Biochemist: The target is a DUF861 domain-containing protein from Alphaproteobacteria: MTETRLDYERDGTTYVGEWAADVGAWRVHYDEWEFCHVLEGVCELTPDGGAPQRYTAGDSFVIEPGFSGVWRVVEPMRKRFVVRIG

The starting nanobody, numbered sequentially along its chain, is: QVQLVESGGGLVQAGGSLRLSCAASGRTFSRFNMGWFRQAPGKERESVAAISKSDGITHYADSVKGRFTISRDNSKNTVYLQMNSLKPEDTAVYYCAALVDLPGHNLVIVVYWGQGTQVTVSS

This is the structural model for those sequences.
């Protein structure tokens, strides 16, 4: 289960919000740019053809447009995010 | 911000047609996917149709496929819903919506709602 709340939108291109998820794994593909700041929990992002990248509370990271891979939530998590589209 | 204003609702007999329009304020209309939702009395709001911002790909609820057509005109900042072969069960308040697709989140989110326009289909 995932939940998303958008807190801010500007110009149709920039979105800020919060996201939470229970333990699970699913495929993702990003057309958007995303900055993530983990508030709680643990996730691993595994790019196709690449090694898992693990993030926990306090970590920040960027997902570049074109990313394809698996988002795995290892411990129930929350993040703040900024998304840019286009 | 974006304001959405629907028009074209009204009373129509079963089998008839209506065309809804949704005028959007501001220069950012072309950056949103657009959709129509509806809410019948006592029911939850449901998606009816959606149209992508750039390539015009459309999606429809099964209950309206073949009868309703969504379209958009970015030069007029307007989205339309052509509703043909109307049935009494199409009676609802219809809402225009500005949508964002967040593929990384596997989610489509309504960013802005219109105020709604009533469509009533009599038998």
């Amino acid at each position: 289960m995932t939940e998303t709340r958008l807190d801010y939108e500007r110009d149709g291109t920039t979105y800020v919000g919060e996201w939470a998820a229970d333990v699970g794994a699913w495929r993702v593909h990003y057309d958007e740019w995303e900055f993530c700041h983990v508030l709680e929990g643990v996730c691993e992002l595994t790019p196709d053809g690449g090694a898992p990248q693990r993030y926990t509370a306090g970590d920040s990271f960027v997902i570049e447009p074109g990313f394809s891979g698996v988002w795995r939530v290892v411990e129930p998590m929350r993040k703040r995010f900024v998304v840019r589209i286009g | 911000q974006v304001q959405l204003v629907e028009s074209g609702g009204g009373l129509v007999q079963a089998g008839g047609s209506l065309r809804l329009s949704c005028a959007a304020s501001g220069r950012t209309f072309s950056r949103f996917n657009m959709g129509w939702f509806r809410q019948a009395p006592g029911k939850e709001r449901e998606s009816v149709a959606a149209i992508s911002k750039s390539d015009g790909i459309t999606h429809y609820a099964d209950s309206v496929k073949g009868r309703f057509t969504i379209s958009r005109d970015n030069s007029k900042n307007t989205v339309y819903l052509q509703m043909n072969s109307l049935k009494p069960e199409d009676t609802a308040v219809y809402y225009c919506a500005a949508l964002v697709d967040l593929p990384g989140h596997n989610l489509v989110i309504v960013v802005y709602w219109g105020q709604g326009t009533q469509v009533t289909v009599s038998s």

All structures and binding outcomes here come from computation rather than experiment.

Does the mutant with asparagine in place of Arg31, histidine in place of Phe32, arginine in place of Lys53 and valine in place of Leu102 weaken or strengthen association?

Structural biologist: It greatly weakens predicted association. Arg31 originally hydrogen-bonds to the target's Asp11 backbone, and Phe32 rests against target Glu9 and Gly12. The mutant has no reliable placement, and no single change can be blamed.

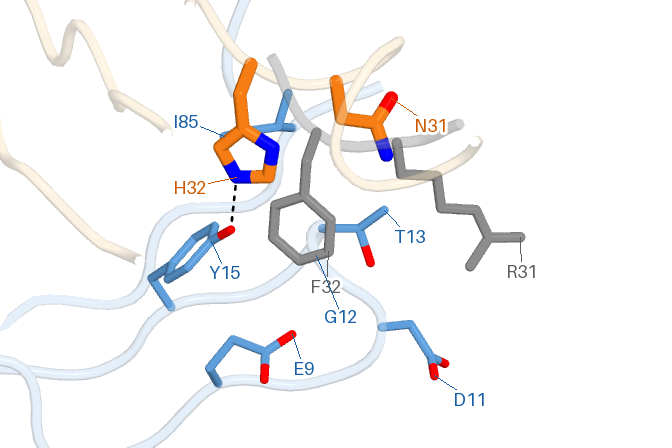
Asparagine in place of Arg31 and histidine in place of Phe32 near target Glu9 and Asp11, with old side chains gray, new ones orange and target residues blue. In every panel, a dashed line is a polar contact in that particular model; the discussion ignores those that don't recur across predictions.

Biochemist: How do aspartate in place of Gly56 and serine in place of Gly104 affect recognition?

Structural biologist: Predicted recognition suffers badly, with no convincing binding arrangement. Gly104 hydrogen-bonds through its backbone to target His29 and Glu32, while Gly56 makes no lasting contact, so serine is the likelier cause.

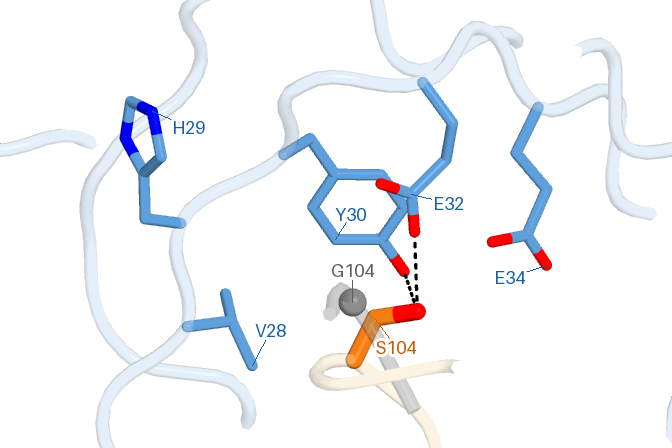
Serine in place of Gly104, near target His29, Glu32 and Glu34.

Biochemist: With leucine in place of Val100 and serine in place of Gly104, is the binder stronger or weaker?

Structural biologist: Much weaker, as modelled. Val100 originally touches target Tyr15, but the mutant's contacts are uncertain. The recurring serine adds to the suspicion that position 104 needs glycine.

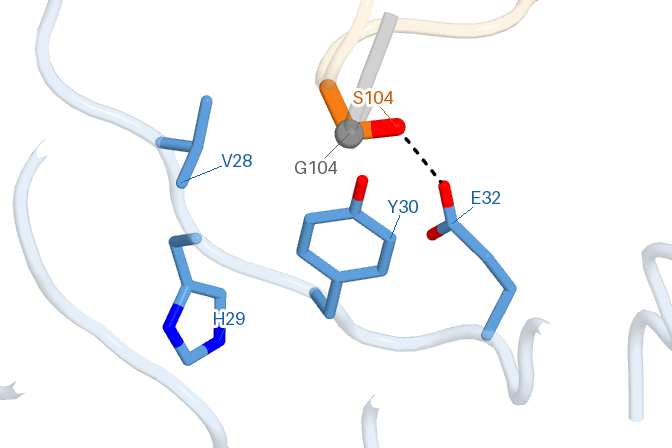
Serine in place of Gly104, near target Val28, His29 and Tyr30.

Biochemist: Do proline in place of Phe32, isoleucine in place of Leu102, tyrosine in place of Gly104 and leucine in place of Ile109 weaken or strengthen association?

Structural biologist: They sharply weaken predicted association, leaving no dependable pose. Tyrosine may crowd the approach to target His29 and Glu32, though proline could also distort the binder's CDR1 loop.

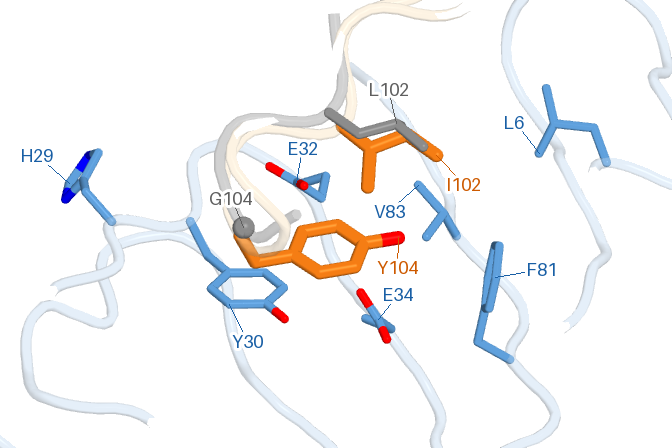
Tyrosine in place of Gly104 and isoleucine in place of Leu102, overlaid on the earlier pose near target His29, Glu32 and Val83.

Biochemist: What happens to recognition with histidine in place of Phe32, arginine in place of Ser54, leucine in place of Val100 and isoleucine in place of Leu102?

Structural biologist: Predicted recognition improves, making this the current lead. The binder shifts, and His32 hydrogen-bonds to target Tyr15, which phenylalanine's ring cannot do. Arg54 forms a salt bridge with target Asp31, where serine had no steady partner. Leu100 keeps the contact with Tyr15. Whereas Leu102 only grazed the target, Ile102 nestles against its hydrophobic Tyr30, Phe81 and Val83. Contacts with target Asp11 disappear. Any of the four changes could contribute to the gain.

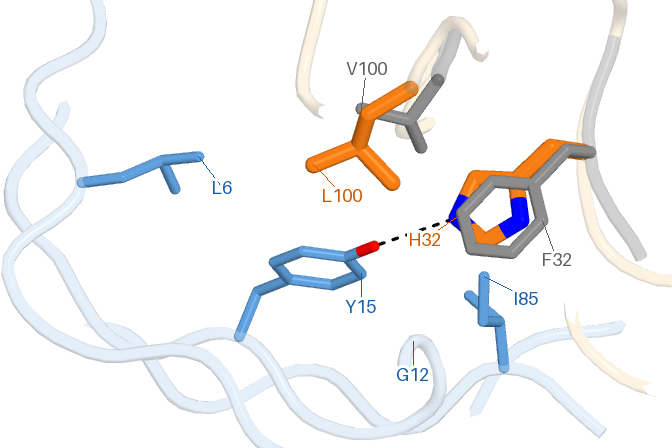
Histidine in place of Phe32 and leucine in place of Val100 near target Tyr15 and Ile85, with the old binder overlaid on the new pose.

Biochemist: Would glycine in place of Leu107 make a stronger or weaker binder?

Structural biologist: Stronger, by prediction, and it joins the current lead. Leucine lay against target Glu3, whereas glycine just brushes target Thr2, and binder Pro103 loses a hydrogen bond. These contacts don't explain the improvement.

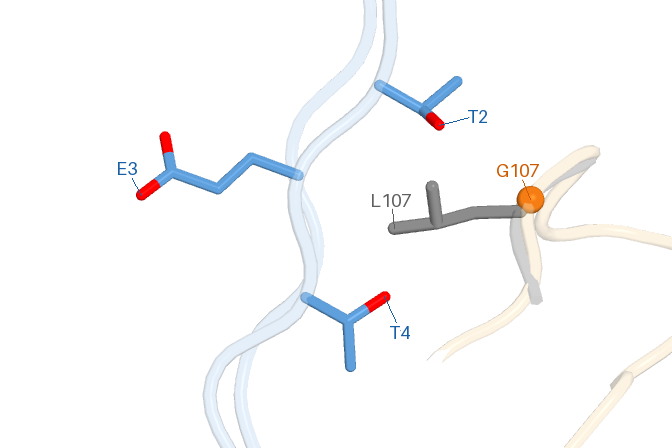
Glycine in place of Leu107, near target Thr2, Glu3 and Thr4.

Biochemist: Do valine in place of Arg31, alanine in place of Leu100, methionine in place of Gly104 and histidine in place of Tyr112 weaken or strengthen association?

Structural biologist: They greatly weaken computed association, and no credible pose emerges. In the current lead, Gly104 hydrogen-bonds to target Trp26 and Tyr30. Methionine may not fit there, and alanine offers target Tyr15 less surface, but the effects are inseparable.

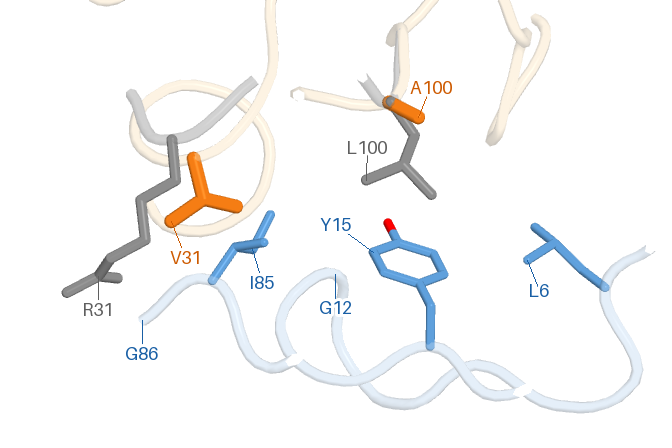
Valine in place of Arg31 and alanine in place of Leu100, overlaid on the earlier pose near target Tyr15 and Ile85.

Biochemist: How does recognition respond to tryptophan in place of Arg31 and phenylalanine in place of Val111?

Structural biologist: It suffers heavily in the prediction. Trp31 still touches target Ile85 and Gly86 but loses arginine's hydrogen bond to the Ile85 backbone. Phe111 adds contact with target Glu9, while binder Tyr112 stops packing there. The larger rings may displace their neighbours.

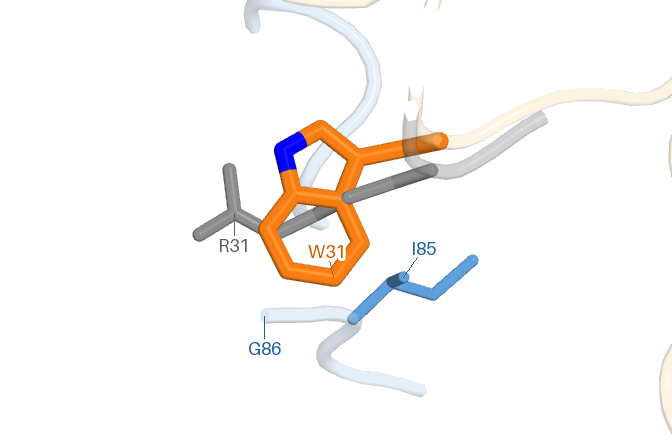
Tryptophan in place of Arg31, near target Ile85 and Gly86.

Biochemist: With serine in place of Gly104 alone, is the binder stronger or weaker?

Structural biologist: Far weaker, as predicted. Serine hydrogen-bonds to target Tyr30, Glu34 and Lys79 and touches Trp71, yet glycine's bond to target Trp26 goes, and binder Arg31 and His32 leave target Ile85. I infer that even a small side chain disturbs how the loop sits.

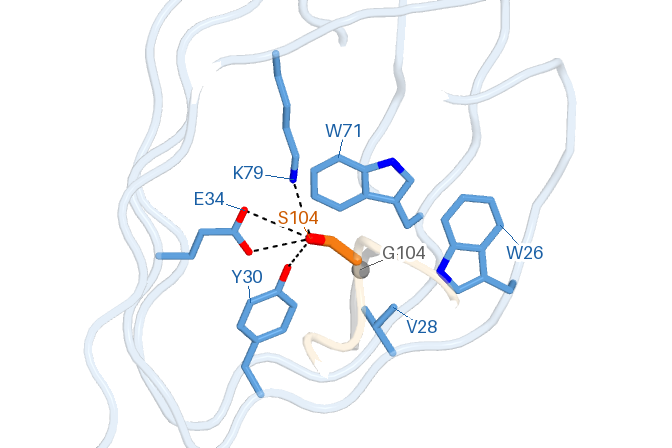
Serine in place of Gly104, among target Trp26, Tyr30, Glu34 and Lys79.

Biochemist: Does aspartate in place of Leu100 weaken or strengthen association?

Structural biologist: It severely weakens modelled association, leaving the binder's placement unresolved. Leucine lies against target Tyr15, and burying a charge beside that ring is probably costly.

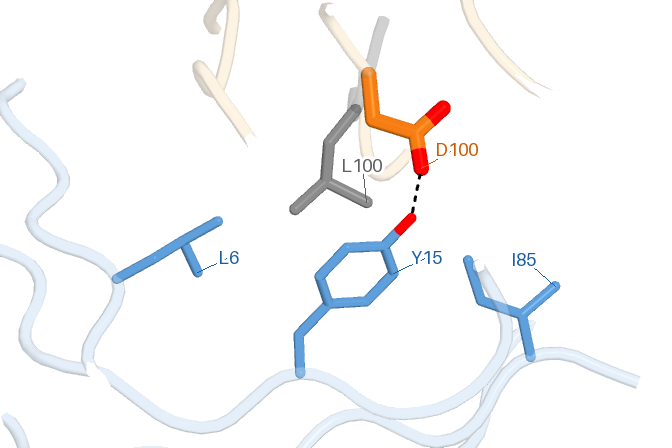
Aspartate in place of Leu100, near target Leu6, Tyr15 and Ile85.

Biochemist: What do phenylalanine in place of Gly104 and asparagine in place of Tyr112 do to recognition?

Structural biologist: Predicted recognition falls steeply, without a trustworthy pose. Asparagine may be too short to reproduce tyrosine's contacts with target Glu9 and Gly12, but replacing Gly104 could be enough by itself.

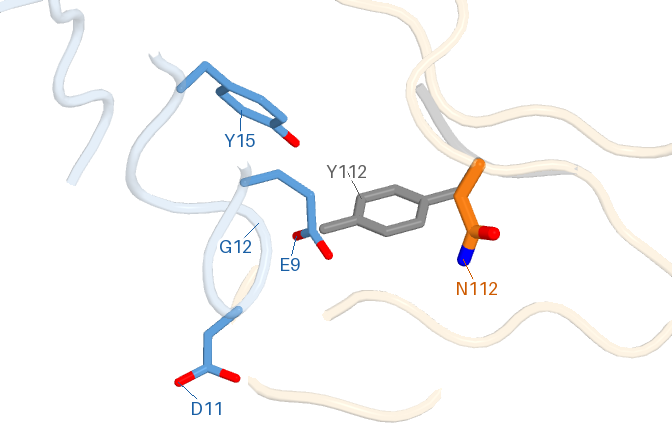
Asparagine in place of Tyr112, overlaid on the earlier pose near target Glu9 and Gly12.

Biochemist: Take serine in place of Thr28, threonine in place of Arg54, valine in place of Ile109 and arginine in place of Tyr112. Stronger or weaker?

Structural biologist: Neither; predicted binding is comparable, so the current lead stays. Arg112 trades tyrosine's hydrogen bonds and packing for a salt bridge with target Glu9. Val109 preserves contact with target Thr4 and Leu6, and Ser28 reaches target Gly12. Thr54 gives up what is by now only a faint contact with target Asp31. Gains and losses may cancel.

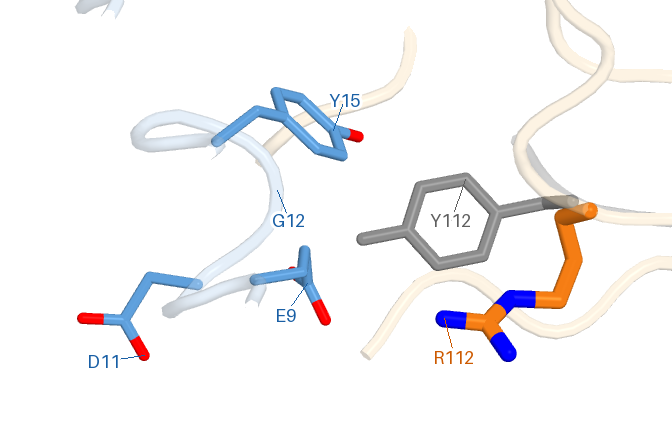
Arginine in place of Tyr112, near target Glu9 and Gly12.

Biochemist: Do tyrosine in place of Arg31, glutamate in place of Arg54, leucine in place of Asp101 and aspartate in place of Gly104 weaken or strengthen association?

Structural biologist: They weaken it drastically in the prediction, with no clear docking arrangement. Besides removing Gly104, they introduce negative charges that the target's Asp31, Glu32 and Glu34 could repel.

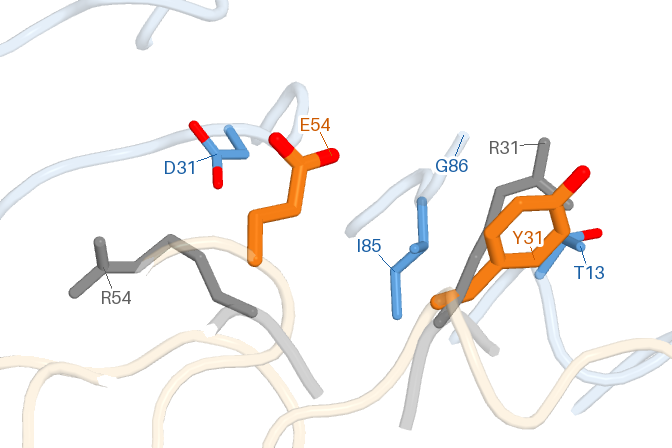
Tyrosine in place of Arg31 and glutamate in place of Arg54, near target Ile85 and Asp31.

Biochemist: How do aspartate in place of Gly56 and phenylalanine in place of Tyr112 affect recognition?

Structural biologist: Predicted recognition improves, and both enter the current lead. Phe112 still rests on target Glu9 and Gly12 without tyrosine's hydrogen bonds, suggesting that the hydroxyl is dispensable. Asp56, like glycine, has no stable target contact, but nearby binder Lys53 gains a salt bridge with target Asp31. Either change could be responsible.

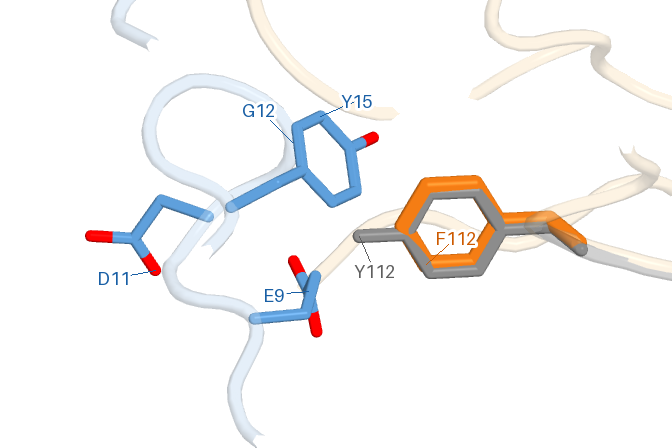
Phenylalanine in place of Tyr112, near target Glu9 and Gly12.

Biochemist: Would arginine in place of His105 give a stronger or weaker binder?

Structural biologist: A much weaker one is predicted, with no settled pose. Histidine fits against target Trp19, Lys79 and Phe81 while hydrogen-bonding to Glu34 and Lys79. Arginine is probably too long, and its charge may conflict with that lysine.

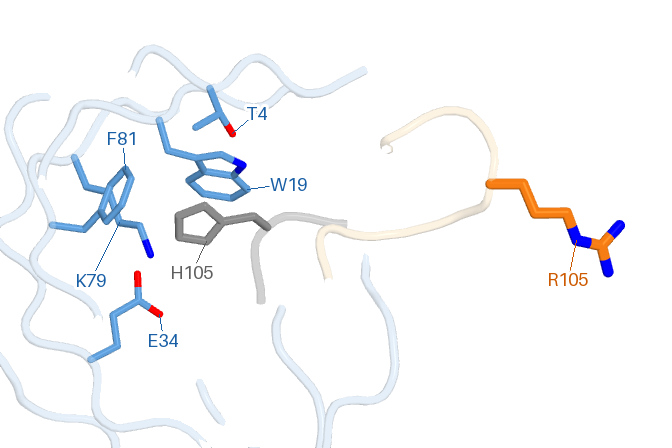
Arginine in place of His105, overlaid on the earlier pose among target Trp19, Glu34, Lys79 and Phe81.

Biochemist: Do asparagine in place of Arg54 and aspartate in place of Asn106 weaken or strengthen association?

Structural biologist: They greatly weaken predicted association. Arg54 has a salt bridge with target Asp31 in the current lead, which asparagine loses. Asp106 retains the backbone hydrogen bond to target Thr2 but no longer leans on target Trp26. Either loss may matter.

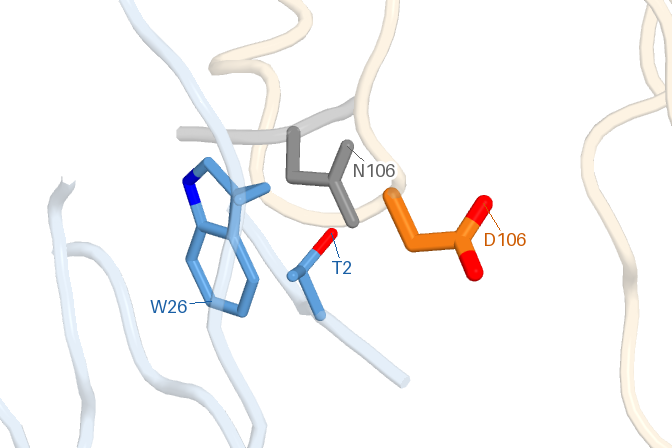
Aspartate in place of Asn106, near target Thr2 and Trp26.

Biochemist: What is the effect of glycine in place of Pro103 on recognition?

Structural biologist: Modelled recognition suffers greatly. Proline sits against target Val28, His29, Tyr30 and Glu32, with a backbone hydrogen bond to Trp26 in the current lead. Glycine holds none of these, and the binder shifts. Proline likely supplies both surface and rigidity.

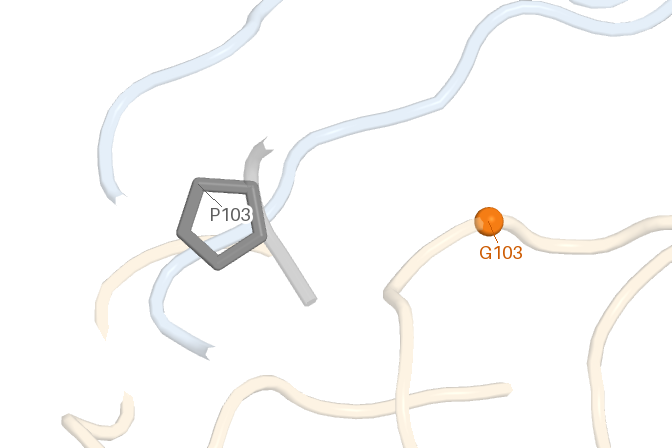
Glycine in place of Pro103, with the old binder overlaid on the new pose.

Biochemist: Which design is best overall?

Structural biologist: The current lead, carrying His32, Arg54, Asp56, Leu100, Ile102, Gly107 and Phe112. It has a confidently modelled interface and far better predicted binding than the start: QVQLVESGGGLVQAGGSLRLSCAASGRTFSRHNMGWFRQAPGKERESVAAISKRDDITHYADSVKGRFTISRDNSKNTVYLQMNSLKPEDTAVYYCAALLDIPGHNGVIVVFWGQGTQVTVSS

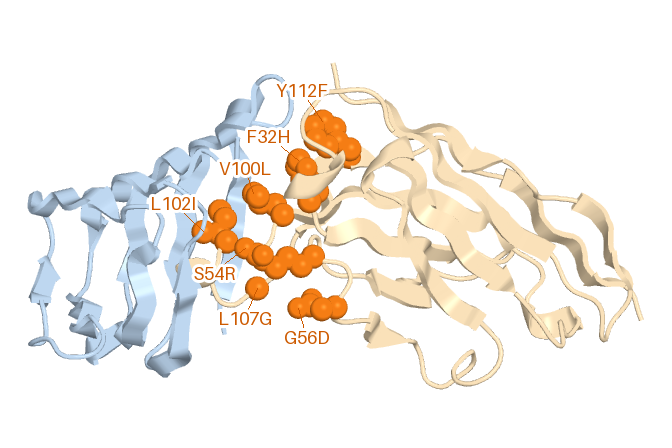
The final complex, with the target pale blue, the binder pale orange and side chains that differ from the start as orange spheres.

Biochemist: What does this target want from a binder?

Structural biologist: The predictions favor a closely fitted CDR3 loop: rigid Pro103 against target Val28 and Tyr30, glycine at 104, and compact, hydrogen-bonding His105 beside target Trp19, Glu34 and Lys79. Hydrophobic side chains flank this core, with Leu100 on target Leu6 and Tyr15, and Ile102 on target Tyr30, Phe81 and Val83.

Further out, the favored design pairs His32 with target Tyr15, Arg31 with target Ile85, and positive Lys53 and Arg54 with target Asp31. Binder position 107 does better as glycine than leucine, and 112 appears to accept an aromatic ring or arginine.

The predictions argue against a side chain at 104, aspartate at 100, glycine at 103 and arginine at 105. They also disfavor bulky rings at 31 and 111 together, and asparagine at 54 combined with aspartate at 106.